Side-chain replacements in a nanobody designed against a RelE/ParE family toxin

The target is a bacterial type II toxin-antitoxin system RelE/ParE family toxin.

Target sequence: MRIFKTKDFDKDASGNGVPDNALVEAARRAEAGLLDAELGKFLIKQRIARTRSGRSRGFRAIAVFRKNDLAVFVHLFGKNEKSSLSPAEEGTFREAAKIIAALPQDKIAALVAAGEWIEVEQ

Starting nanobody, numbered sequentially rather than by an antibody scheme: QVQLQESGGGLVQAGGSLRLSCAASGSIPIPVLMGWYRQAPGKQRELVAHSFKNGKNNYADSVKGRFTISRDNAKNTVYLQMNSLKPEDTAVYYCNALVIPPSHPIGDYWGQGTQVTVSS

Backbone model:
Amino acid sequence: MRIFKTKDFDKDASGNGVPDNALVEAARRAEAGLLDAELGKFLIKQRIARTRSGRSRGFRAIAVFRKNDLAVFVHLFGKNEKSSLSPAEEGTFREAAKIIAALPQDKIAALVAAGEWIEVEQ
Amino acid sequence: QVQLQESGGGLVQAGGSLRLSCAASGSIPIPVLMGWYRQAPGKQRELVAHSFKNGKNNYADSVKGRFTISRDNAKNTVYLQMNSLKPEDTAVYYCNALVIPPSHPIGDYWGQGTQVTVSS
């Protein structure tokens, strides 16, 4: 499974001290069927564990997820922010999930080469 | 809602030039990716060129050196300058724009297409 961040997710993750290995761990739990929430087809909410905190509440993120294919992290909830979407926001992200999950490999490769998406090394 | 509108297609002799334009109707954020695809009769749609928000461009090998993509982010408009046209360039040309989070509305938008016909 390939794992990506959008450019803006990467900025937010860096600003909050969320390392790539925490994203890998969250994506591997999703691949094993351990989802914090399934918000729609190809759309999940997943807990991101803090690397050094162990027992602190982690962050939560929205990802586009297709088992055995890809995970794309698209939204990071703030540390003290409600980790829920309004019905309108959820509908918007469900539409995004369908579009992102359907992107052909050449368009994904182009987004990575341009720096709009960042592939997470495993 | 949001629509892409192509213009500038037509009939041209081999060796000639055309300039395609594509403008978004409605209000959309600056797309991360704008581009052109083409589909000849009986063939699958294929990439012609991409232009990225960051100013990078990408071309199919079959059009490198002959076609130039450019975009005007202020107008959400993409252009395709097509020079040294060949009969093999005959196709319907489609405009594409991709908007992804955090920008809204999210979408992979497609135009209706404009016919380009290159006669020998």

Every structure and every judgement of binding here comes from computation, and none from experiment.

The first mutant, Ile106→Met + Gly107→Asn in CDR3, is a poorer predicted binder than the starting design, which remains the template. Binder Ile106 originally rests against Thr92 and Ala96 on a target helix, while binder Gly107 grazes target Ile99. With both replaced, the nanobody cannot be placed reliably on the toxin. Flexible methionine may fit this patch less well than branched isoleucine, but the two replacements are not separated.

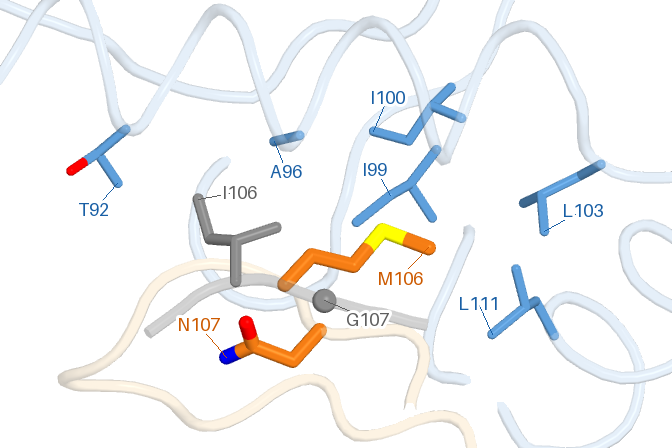
Ile106→Met + Gly107→Asn near target Thr92, Ala96 and Ile99, with old side chains gray, new ones orange and target residues blue. These views use one predicted model apiece and draw its polar contacts as dashes; the text follows the consensus of the predictions, so the two can differ.

Val32→Ala in CDR1 leaves predicted binding about the same and is not kept. Valine lies against target Leu111 and Glu116, whereas the shorter alanine only just reaches Leu111. Elsewhere, binder Tyr37 gains a hydrogen bond to target Asp106 and binder Pro101 meets target Ile100, while binder Ile100 leaves target Trp117. These gains and losses may roughly cancel.

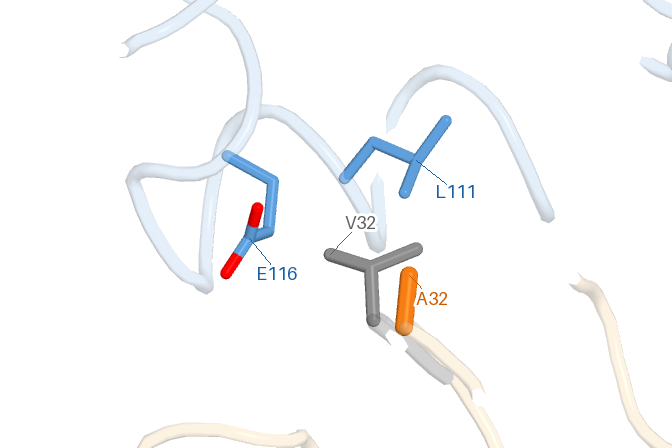
Val32→Ala with target Leu111 and Glu116.

Asn96→Phe in CDR3 gives a far poorer predicted binder. The template's asparagine forms a hydrogen bond with target Lys107, and the mutant has no dependable docked position. A phenyl ring lacks an oxygen to accept that bond and needs more room, so lost polarity, crowding or both could be responsible. Asn96 stays.

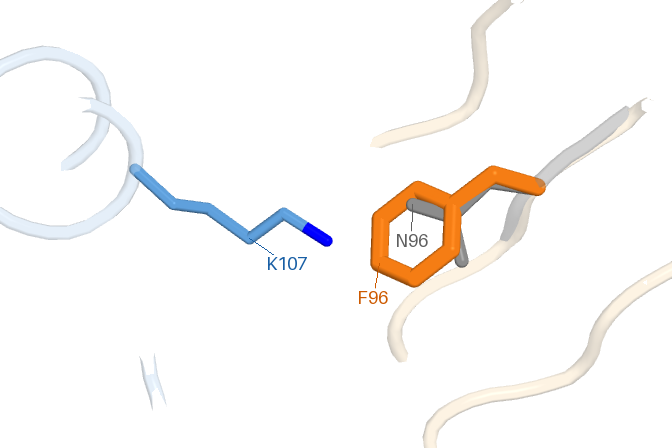
Asn96→Phe beside target Lys107, with the mutant laid onto the template's pose.

The Asp108→Arg mutant, also in CDR3, is a much poorer predicted binder and is dropped. Binder Asp108 forms a salt bridge with the same target Lys107. Arginine would confront that lysine with a second positive charge on a longer side chain, and no convincing complex emerges. Loss of the charge pair is a likely cause.

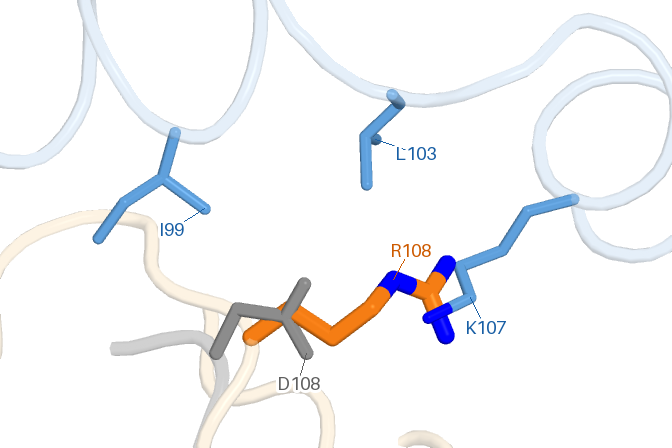
Asp108→Arg laid onto the template's pose, with target Ile99, Leu103 and Lys107.

With Pro105→Leu, the nanobody is a better predicted binder and becomes the new template. Neither proline nor leucine holds a steady contact with the target in this comparison, so the contacts do not explain the gain. Removing proline's backbone constraint may let CDR3 settle more comfortably.

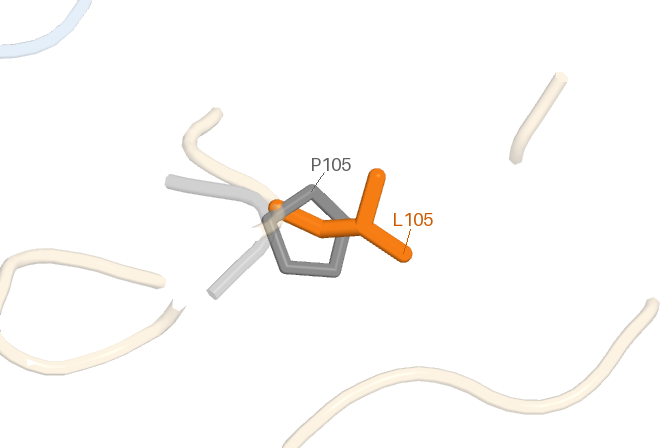
Pro105→Leu, with no target residue close enough to be drawn.

Phe52→Thr in CDR2 makes a far better predicted binder and is carried forward. Phenylalanine spreads across target Ala110, Leu111, Ala114 and Glu116, whereas threonine touches only Ala110, and the nanobody shifts on the toxin. Binder Leu33 now reaches target Ala110, and framework Tyr37 hydrogen-bonds to target Asp106 and leans on target Lys107. Binder Lys56, Leu98 and Ile100 give up contacts with target Ala114, Leu103 and Trp117, respectively. The smaller side chain plausibly allows a better seating against this alanine-rich helix, even though it touches less of the target itself.

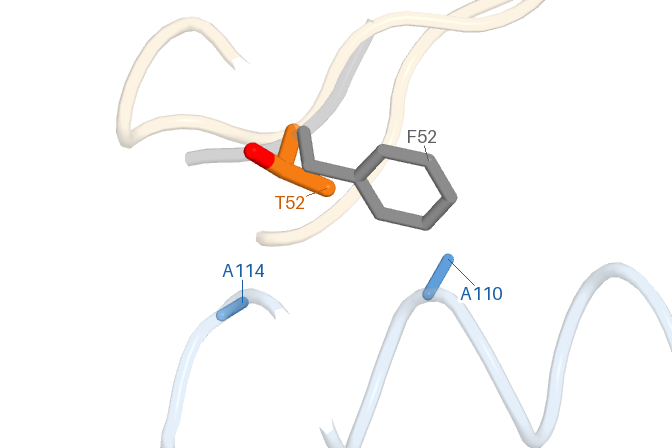
Phe52→Thr with target Ala110 and Ala114, the old binder laid onto the new pose.

His104→Ser in CDR3 yields a far poorer predicted binder, so histidine is retained. It has no persistent target contact in this template, and serine merely brushes target Thr92. The rest of the loop changes partners: binder Leu98 trades target Leu111 for Leu103, binder Pro101 and Pro102 meet target Ala96 and Asp8, and binder Ile100 and Ile106 lose target Glu116 and Ile100, respectively. The penalty may come from this wider rearrangement.

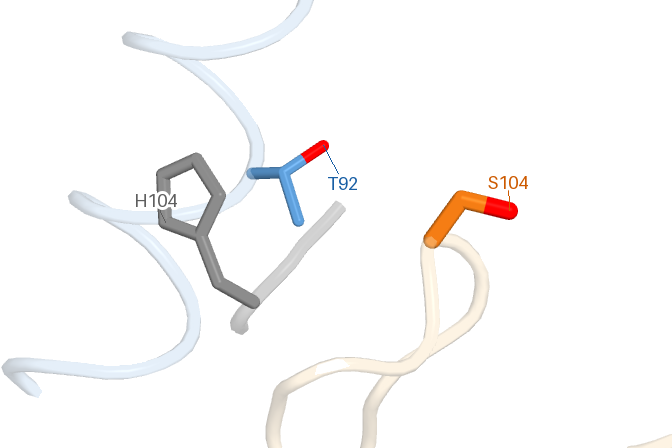
His104→Ser near target Thr92, the old binder laid onto the new pose.

The CDR1 mutant Val32→Ala + Leu33→Val is a better predicted binder and takes over as the template. Position 32 goes from firm contact with target Leu111 and Glu116 to glancing contact with these and Ala114. Position 33 keeps target Ala110 but releases Lys107. In CDR2, His50 gains target Ala110, Thr52 moves from target Ala110 to Ala113, and Asn54 settles against target Ala114. Less bulk in CDR1 may help CDR2 lie along the helix. Val32→Ala alone was neutral in the starting design, which points to Leu33→Val or to the combination, although the background has since changed.

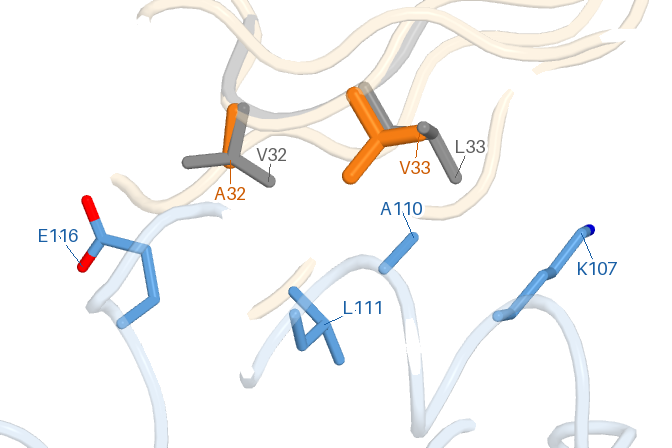
Val32→Ala + Leu33→Val with target Lys107, Ala110, Leu111 and Glu116.

Lys53→Ile + Asp108→Asn produces a much poorer predicted binder, and neither replacement is kept. Binder Lys53 in CDR2 forms a salt bridge with target Glu116, although it also sits near the like charge of target Lys7; isoleucine only skims target Ala114. Binder Asn108 still hydrogen-bonds to target Lys107 but lacks aspartate's charge. Binder His50 also loses its hydrogen bond to the backbone of target Asp106. Removing both salt bridges probably explains the decline, but the share of each is unknown.

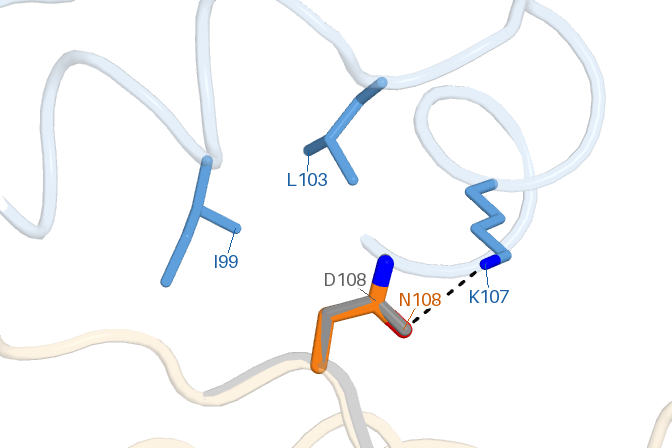
The Asp108→Asn replacement with target Ile99, Leu103 and Lys107.

A poorer predicted binder results from Ile100→Ser in CDR3, leaving the template unchanged. Isoleucine lies against target Glu116, and serine preserves that contact while adding a hydrogen bond. However, binder His50 loses its bond to the backbone of target Asp106, and binder Ile106 parts from target Ala96. Isoleucine's bulk may help position the surrounding loops in a way that the new hydrogen bond cannot make up for.

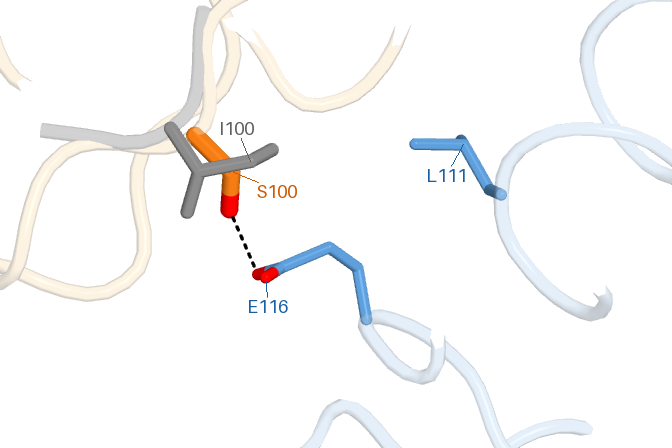
Binder Ile100→Ser with target Leu111 and Glu116.

Asp108→Gly is a far poorer predicted binder and is discarded. Glycine has no side chain to continue the salt bridge to target Lys107, and the nanobody's placement becomes uncertain. This replacement adds neither bulk nor positive charge, which suggests that losing the carboxylate is damaging in itself, though extra backbone flexibility may contribute.

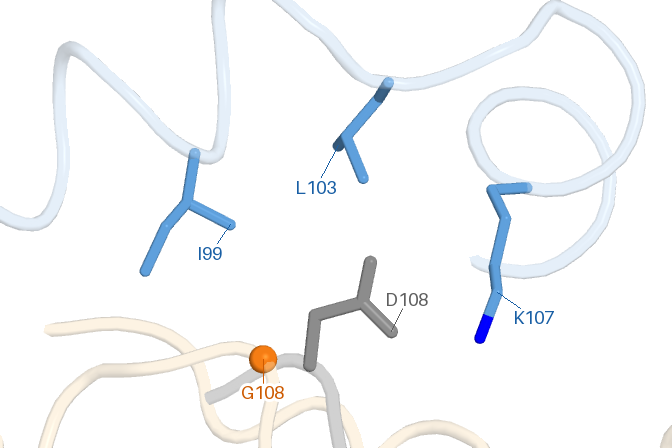
Asp108→Gly with target Ile99, Leu103 and Lys107.

Predicted binding is essentially unchanged by Ser103→Tyr in CDR3. Neither the small serine nor the large aromatic ring engages the target consistently, as would be expected of a position that contributes little directly to the interface. The template keeps serine.

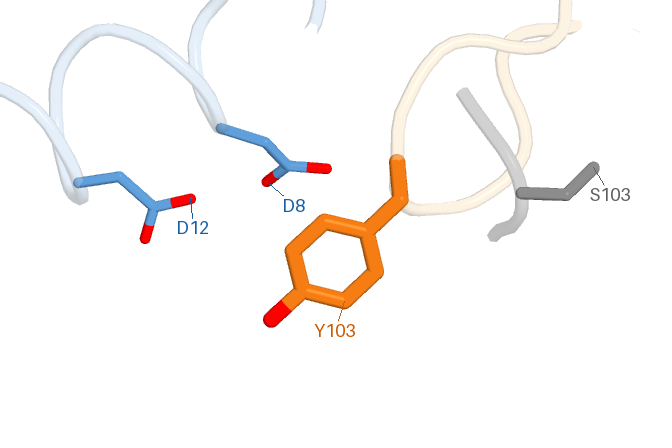
Ser103→Tyr with target Asp8 and Asp12, the old binder laid onto the new pose.

Combining Ile100→Ser + His104→Ser gives a poorer predicted binder, which is set aside. Binder Ser100 again adds a hydrogen bond to the contact that isoleucine makes with target Glu116. In the current template, binder His104 touches and hydrogen-bonds to target Asp8; serine makes both interactions with target Thr6 instead. Binder Asn54 loses its packing against target Ala114, and binder Ile106 loses target Ala96 and Ile99. The new polar contacts apparently fail to offset the lost packing. Ile100→Ser is unfavorable alone, so the part played by Ser104 is unclear.

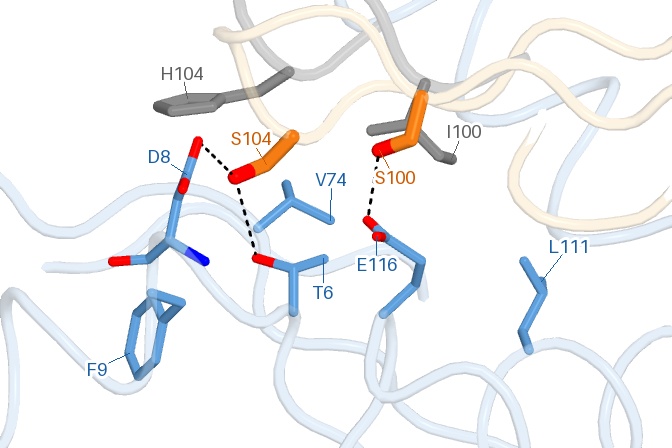
Ile100→Ser + His104→Ser with target Thr6, Asp8, Leu111 and Glu116.

The CDR2 mutant Lys56→Ile is neither a better nor a poorer predicted binder, and lysine stays. Both side chains rest on target Ala113. The contact probably relies on the hydrocarbon part of lysine, which isoleucine can imitate, with little role for the charge.

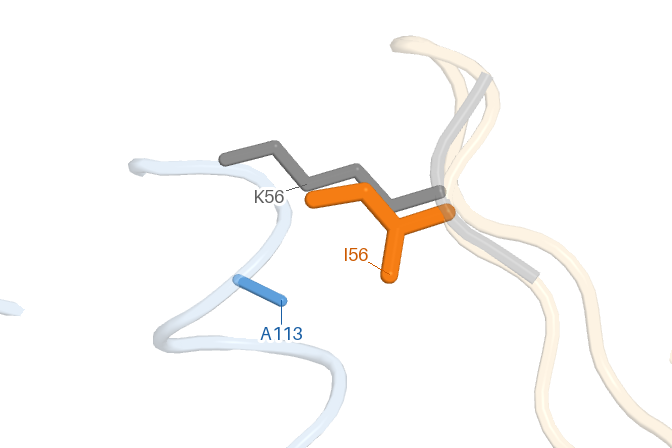
Lys56→Ile beside target Ala113.

Asp108→Trp turns the nanobody into a far poorer predicted binder and is not adopted. The bulky, neutral indole cannot form aspartate's salt bridge with target Lys107, and no trustworthy bound arrangement is found. Arginine, glycine and tryptophan differ widely in size and chemistry yet fare alike, so the missing negative charge is the simplest shared explanation.

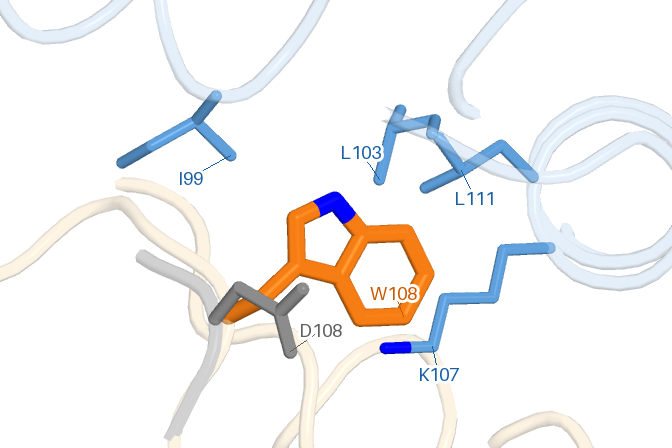
Asp108→Trp laid onto the template's pose, with target Ile99, Leu103, Lys107 and Leu111.

Gly107→Tyr is on a par with the template as a predicted binder and is not carried forward. Both residues make only marginal contact with target Ile99. Binder Thr52 regains target Ala110, while binder Ile106 loses target Ala96. Glycine therefore appears dispensable here. This hints that Ile106→Met was the costlier replacement in the first mutant, although that mutant had asparagine at 107 and a different background.

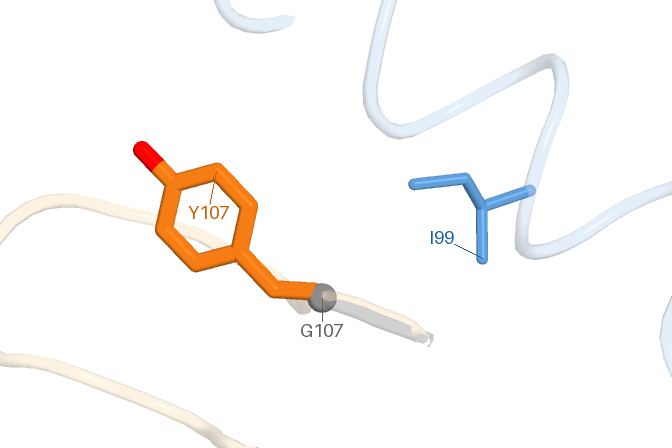
Binder Gly107→Tyr beside target Ile99.

His104→Lys gives a comparable predicted binder, and the template stands. Histidine's hydrogen bond and packing with target Asp8 give way to a faint contact between lysine and target Thr92, so the Asp8 interaction seems inessential. Since serine fares badly here, side-chain length may matter more than a particular partner, but the contacts do not settle this.

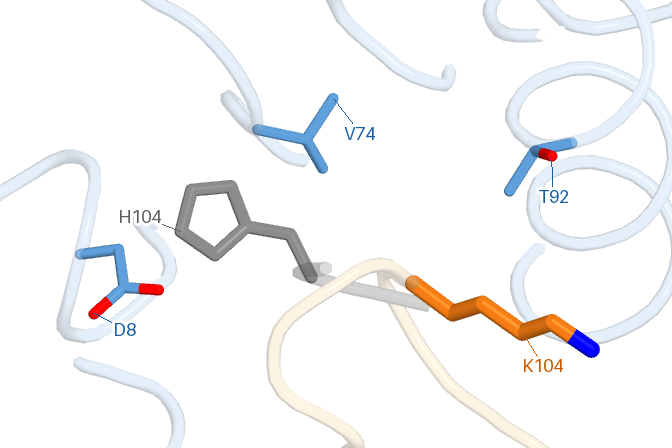
His104→Lys with target Asp8, Val74 and Thr92.

The best design overall carries Val32→Ala + Leu33→Val + Phe52→Thr + Pro105→Leu. It is a far better predicted binder than the starting nanobody, and its interface is modelled with confidence.

Final sequence: QVQLQESGGGLVQAGGSLRLSCAASGSIPIPAVMGWYRQAPGKQRELVAHSTKNGKNNYADSVKGRFTISRDNAKNTVYLQMNSLKPEDTAVYYCNALVIPPSHLIGDYWGQGTQVTVSS

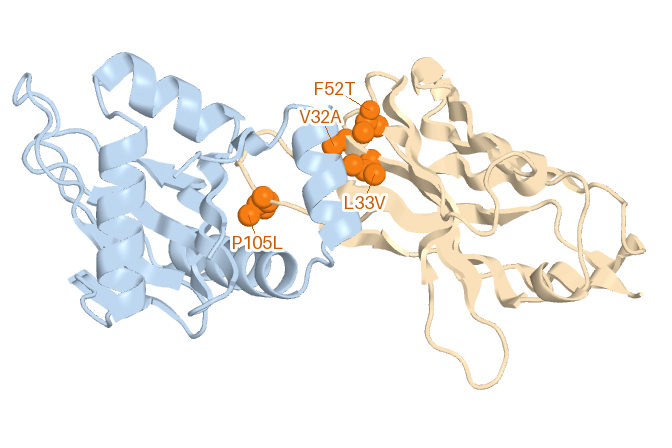
The whole final complex, with the target pale blue, the binder pale orange and side chains that differ from the start as orange spheres.

The predictions favor a binder organized around the target's helical stretch from Asp106 to Ala114, especially Lys107. That lysine is best served by a negative charge at binder position 108 and a compact hydrogen-bonding residue, asparagine, at 96, with binder Tyr37 and Leu98 alongside. Binder Tyr37, Leu47 and His50 engage the neighboring target Asp106. Facing target Ala110, Ala113 and Ala114, smaller binder side chains are preferred: threonine at 52, and alanine with valine at 32 and 33. Binder Lys53 pairs with target Glu116, though its value is not tested alone.

In CDR3, the predictions also favor isoleucine at 100 against target Glu116, leucine at 105, which meets target Thr92 in the final model, and isoleucine at 106 on the nonpolar patch of target Ala96, Ile99 and Ile100. Histidine or lysine serves at binder position 104, and positions 56, 103 and 107 tolerate the single replacements tried. The changes to avoid are removing the charge at 108, placing phenylalanine at 52 or 96, and shortening 100 or 104 to serine, even where serine offers a new hydrogen bond.